User: Which surface of this GDP-mannose pyrophosphatase, from unclassified Candidatus Omnitrophota, does the minibinder cover?

Target: MKTKIRELERKTIYEGRVFQLDSVWMKDPKGRQFEHQIIRHPGAAVIVPQLDRDHFVLVRQFRSPVQRVLWEFPAGTLERKESALACAKREIAEEVGYEAKRWEKLSSFYPTPGISTESMHLYLALDLRPVPSRLDTDEFLERQVLSFKQLRNMVLDGTIEDAKTMLGFFYYCEYCKRCK

Starting binder: MEEKMRRAEELVRKFKEKLPKYPPFYTHIEDDGEVVVLVPDIKLFKKSGVKPPNARVTYNPETRLVKITLL

Model: It covers a patch of strands and loops, with the target's Leu51, Val57, Tyr98 and Val145 in the middle, Pro130 to Pro132 on one side, and His55, Ser147 and Gln150 on the other. The binder lays its first strand, including Tyr26 and His28, across the patch. All structures and outcomes here are computed, and no experiment supports them. Each candidate is compared with the incumbent, the best design so far.

User: What happens with proline 40 to leucine in the binder?

Model: It ranks far lower. Pro40, in a binder loop, rests against the target's Tyr98 and Pro130, and leucine reaches both too, although the binder's Tyr26 loses touch with the target's Leu51. The contacts explain little, but proline's ring restrains the backbone and may hold this loop in shape.

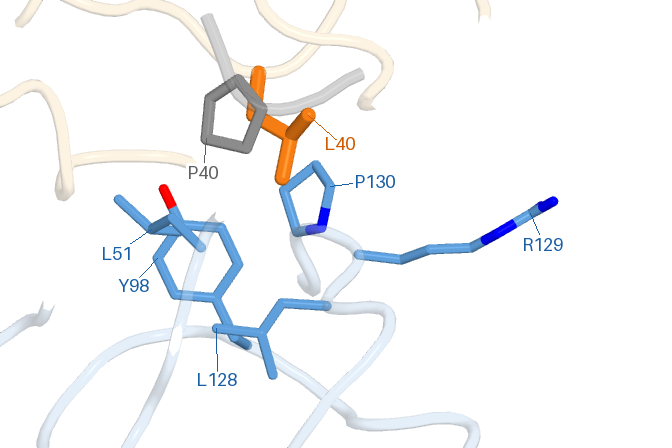
Proline 40 to leucine near the target's Tyr98 and Pro130, with the old side chain gray, the new one orange and target residues blue. The close-ups each come from a single predicted structure, whose polar contacts are dashed; some don't hold up in repeat predictions, and the text doesn't count them.

User: And isoleucine 29 to serine?

Model: This edit is predicted to impair binding severely. Ile29, on the binder's first strand, makes a backbone hydrogen bond to the target's Gln150, which serine only grazes. The binder shifts, and its Tyr26 loses contact with the target's Leu51 and Val57 and its hydrogen bond to Tyr98. Serine has the same backbone atoms, so isoleucine's branched, strand-favoring side chain probably helps position them.

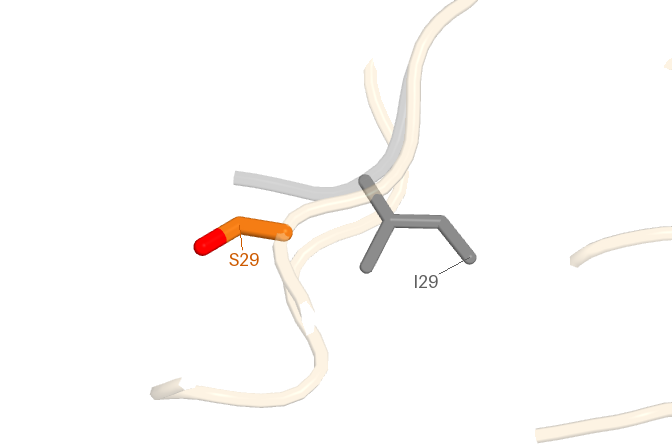
Isoleucine 29 to serine, with the old binder laid onto the new pose and no target residue near enough to draw.

User: How does arginine 64 to glutamine fare?

Model: It ranks about level, so the incumbent stays. Arg64, on the binder's fourth strand, lies against the target's Arg129, positive beside positive. Glutamine removes that repulsion but keeps no lasting contact, so the effects may cancel.

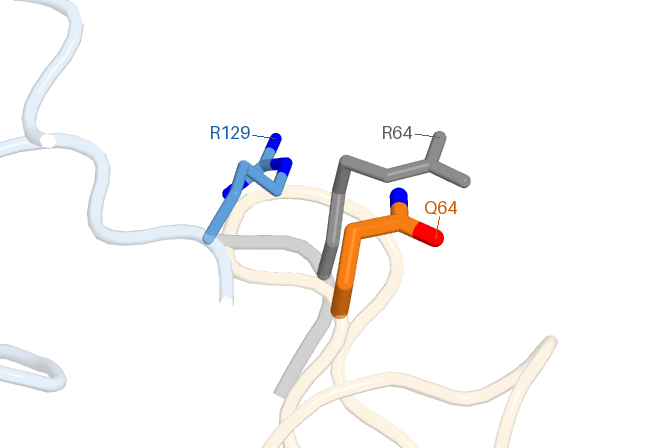
Arginine 64 to glutamine beside the target's Arg129.

User: What about leucine 38 to valine?

Model: The candidate underperforms badly in silico. Leu38 reaches from the binder's second strand to the target's His55 and Val145. With valine, the binder has no reliable predicted placement. Valine is hydrophobic too, but may be too short to fill that space.

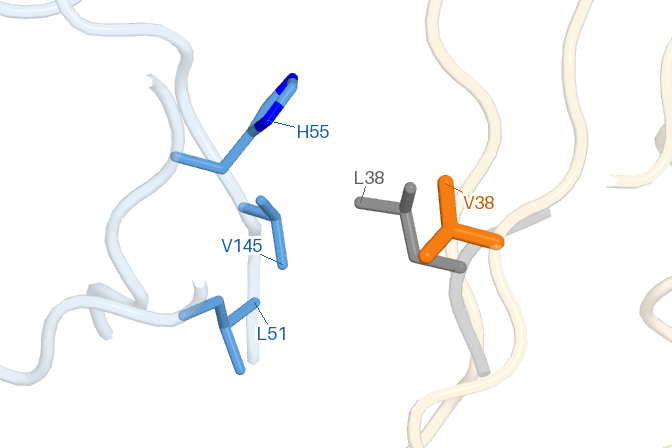
Leucine 38 to valine near the target's Leu51, His55 and Val145.

User: Next is tyrosine 26 to leucine.

Model: That ranks lower. The binder's Tyr26 nestles among the target's Leu51, Val57, Tyr98, Arg143 and Val145, and hydrogen-bonds to Tyr98. Leucine, with neither ring nor hydroxyl, merely brushes the target's Gln144. The pose moves and the binder's Phe25 meets the target's Val57, apparently without making up the loss.

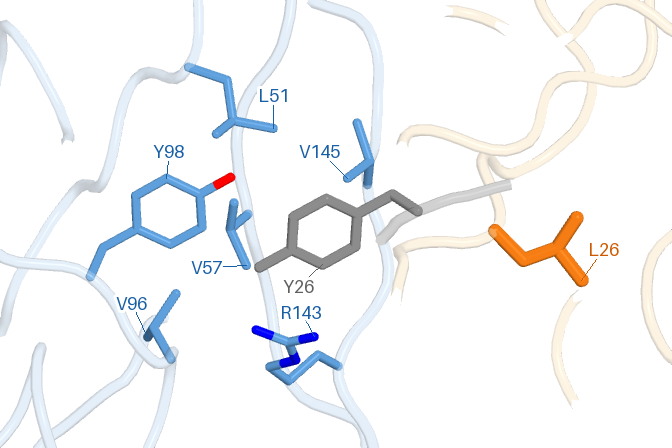
Tyrosine 26 to leucine among the target's Leu51, Val57, Tyr98, Arg143 and Val145.

User: What does leucine 38 to tyrosine do?

Model: A large drop in binding is predicted. Tyrosine keeps leucine's contact with the target's His55 and adds a hydrogen bond there, but gives up Val145. The binder's Tyr26 also loses its hydrogen bond to the target's Tyr98. Taken with valine, this suggests a space that suits leucine's size and shape.

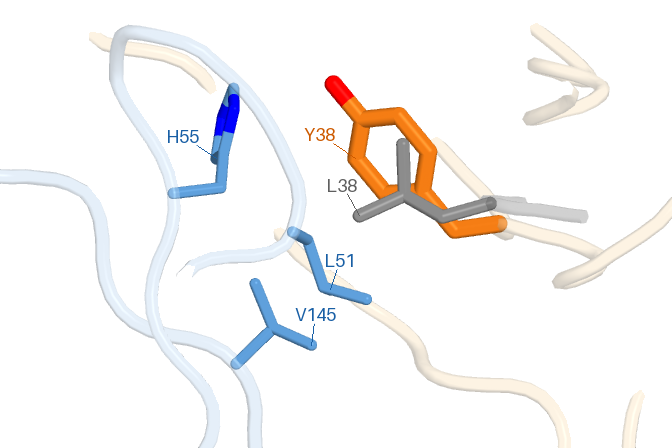
Leucine 38 to tyrosine near the target's Leu51, His55 and Val145.

User: And lysine 16 to phenylalanine?

Model: It ranks much lower. Lys16, in the binder's first helix, has no consistent contact with the target, yet with phenylalanine the prediction cannot place the binder confidently. The contacts do not explain this.

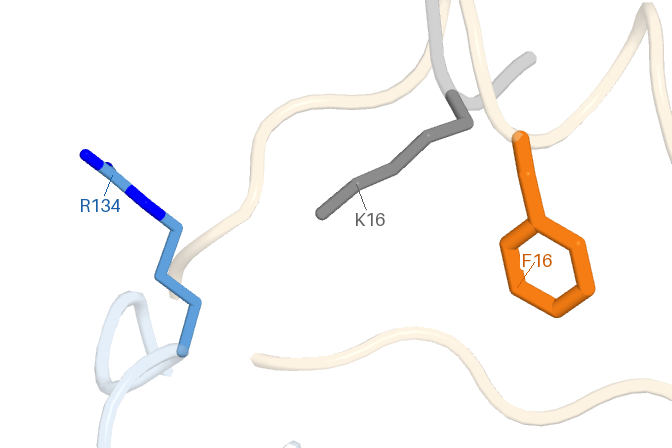
Lysine 16 to phenylalanine near the target's Arg134, with the variant laid onto the earlier design's pose.

User: How about lysine 21 to glutamate?

Model: This candidate outperforms the incumbent in silico and replaces it. Lys21, in a binder loop, only skims the target's Val131, Pro132 and Ser133. Glutamate settles against Pro132, and its backbone hydrogen-bonds to that of Ser133. Since that bond needs no particular side chain, the edit may work by letting the loop sit closer. The binder's Tyr26 slips off the target's Leu51, so that contact seems dispensable.

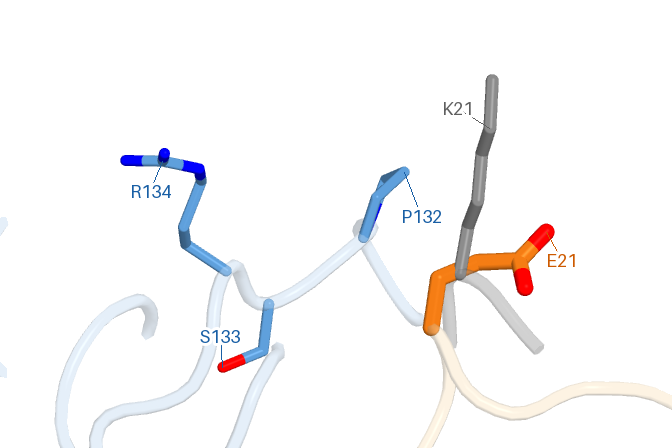
Lysine 21 to glutamate beside the target's Pro132, Ser133 and Arg134.

User: With Glu21 in the binder, what comes of leucine 65 to phenylalanine?

Model: It is predicted to impair binding greatly. Leu65, on the binder's fourth strand, touches the target's Asp52, whereas phenylalanine leans on Leu51. The binder's Glu21 leaves the target's Pro132, and its Tyr26 loses the hydrogen bond to Tyr98. The bulkier ring seems to disturb the fit well beyond its own site.

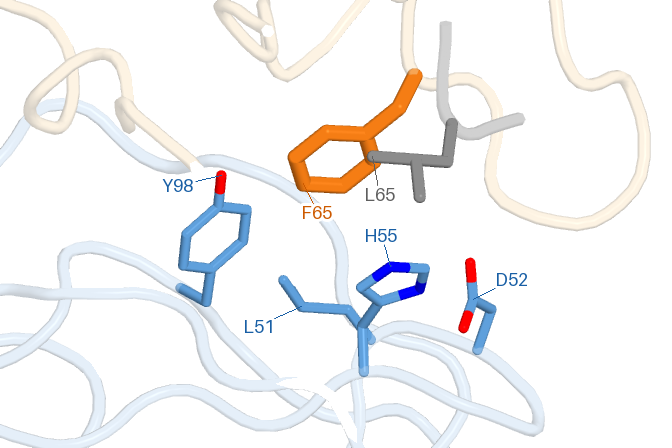
Leucine 65 to phenylalanine near the target's Leu51, Asp52 and His55.

User: And leucine 65 to lysine?

Model: It also ranks far lower. Lysine might be expected to pair with the target's acidic Asp52, but it moves to Leu51 and hydrogen-bonds to the backbone of Leu128. Again the binder's Tyr26 loses its bond to the target's Tyr98. Both replacements reach farther than leucine, which may unseat the binder.

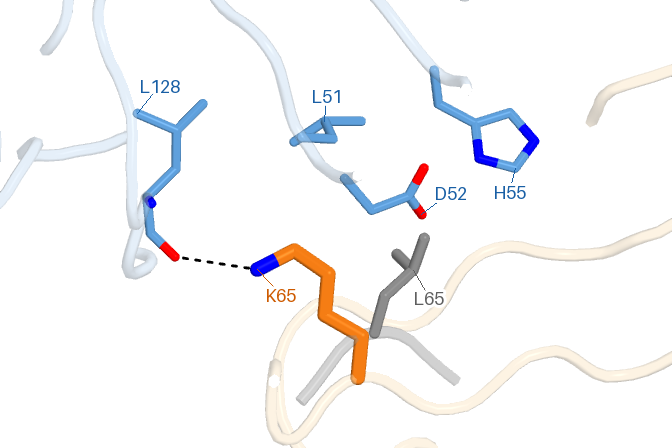
Leucine 65 to lysine near the target's Leu51, Asp52 and Leu128.

User: What about tyrosine 26 to tryptophan?

Model: The candidate underperforms in silico. Tryptophan keeps tyrosine's contacts with the target's Val57, Tyr98, Gln144 and Val145 and adds Leu51, but loses Arg143 and the hydrogen bond to Tyr98. Leucine lacks these too, so this site appears to want tyrosine's ring and hydroxyl together.

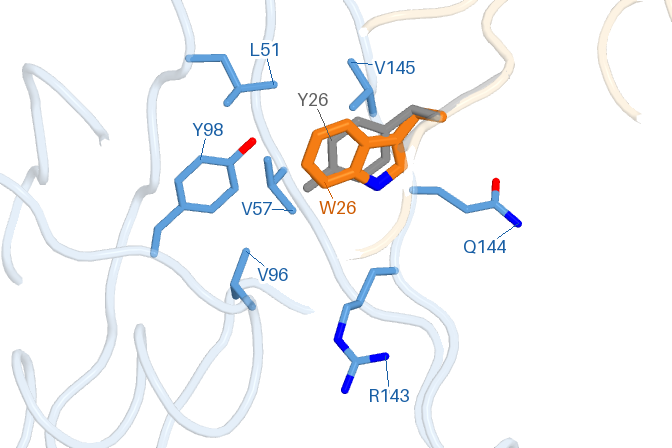
Tyrosine 26 to tryptophan among the target's Leu51, Val57, Tyr98, Arg143 and Val145.

User: How does proline 40 to serine do?

Model: It ranks well below the incumbent, by a wide margin. Serine still touches the target's Tyr98 but loses Pro130, and the binder's Glu21 comes away from the target's Pro132. With both a larger and a smaller residue faring poorly, proline's rigid shape is the likely asset.

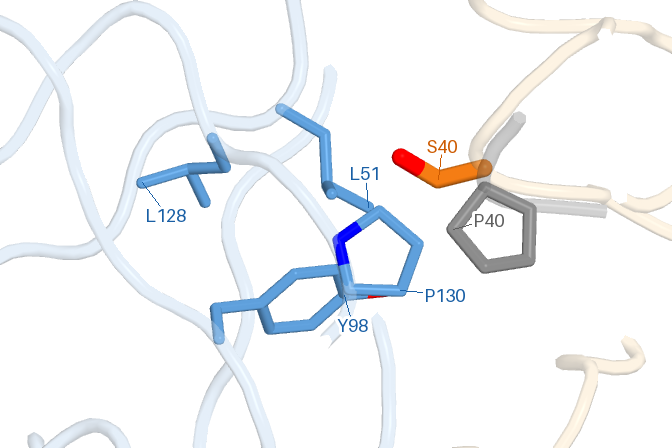
Proline 40 to serine near the target's Tyr98 and Pro130.

User: And histidine 28 to asparagine?

Model: This is predicted to impair binding sharply. The binder's His28 hydrogen-bonds to the backbone of the target's Val145 and lies against Val145 and Leu146. Asparagine makes only glancing contact with the target's His55, Val145, Ser147 and Gln150. Its amide can form hydrogen bonds, but probably lacks the ring's reach and flat surface.

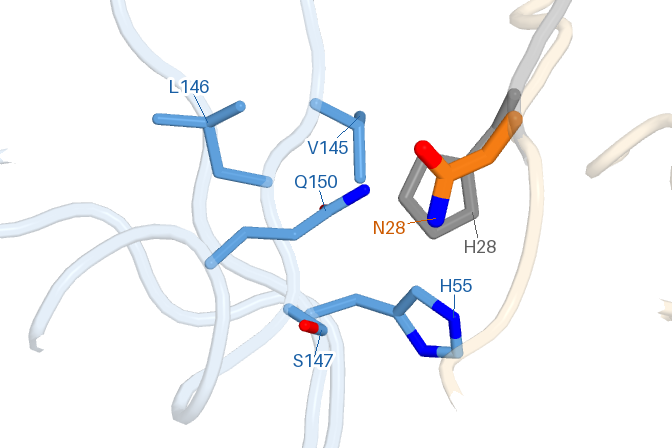
Histidine 28 to asparagine near the target's His55, Val145, Leu146 and Ser147.

User: What happens with proline 24 to asparagine?

Model: It is predicted to improve binding, and the candidate becomes the incumbent. Pro24, in the loop before the binder's first strand, rests on the target's Tyr98. Asparagine keeps that contact, adds Pro130 and hydrogen-bonds to the backbone of Val96 and Gly97. The binder's Pro23 also gains the target's Arg143. Proline cannot donate hydrogen bonds, so asparagine plausibly satisfies backbone groups that it leaves unpaired.

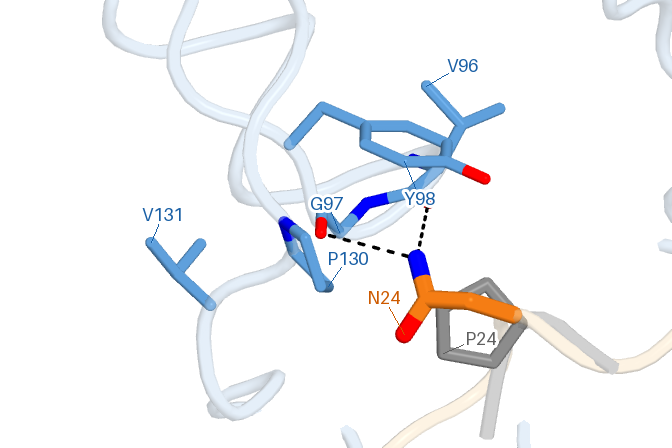
Proline 24 to asparagine beside the target's Val96, Gly97, Tyr98 and Pro130.

User: What about glutamate 21 to serine?

Model: Its rank is essentially unchanged, and Glu21 stays in the binder. Serine gives up the contact with the target's Pro132 but keeps the backbone hydrogen bond to Ser133. That suggests the earlier gain owes more to this bond, or to removing lysine, than to a negative charge.

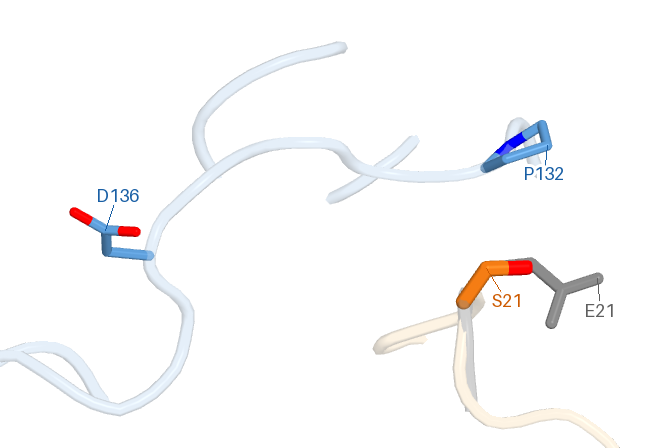
Glutamate 21 to serine near the target's Pro132 and Asp136.

User: Which design is best overall, and what does this target want?

Model: The best carries lysine 21 to glutamate and proline 24 to asparagine. It ranks far higher than the start, with a confidently predicted interface.

Final binder: MEEKMRRAEELVRKFKEKLPEYPNFYTHIEDDGEVVVLVPDIKLFKKSGVKPPNARVTYNPETRLVKITLL

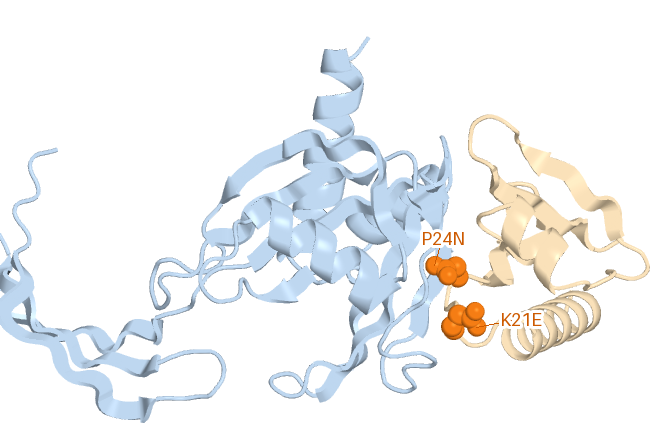
The whole final complex, with the target pale blue, the binder pale orange and side chains that differ from the start as orange spheres.

At the center, the predictions favor tyrosine at binder position 26, hydrogen-bonded to the target's Tyr98, histidine at 28 against the target's Val145 backbone, and leucine at 38 over the target's His55 and Val145. Around these, they favor keeping the binder's branched Ile29, rigid Pro40 and medium-sized Leu65.

In the binder loop before the first strand, they favor hydrogen bonds to the target's backbone: asparagine at 24 for Val96 and Gly97, and glutamate or serine at 21 for Ser133. Binder position 64 accepts arginine or glutamine.

They disfavor shrinking or enlarging the binder's central side chains, lengthening residue 65, and replacing Lys16 with phenylalanine. Above all, they argue against trading the binder's central fit for a new local contact, since candidates that lose the hydrogen bond from its Tyr26 to the target's Tyr98 consistently rank lower.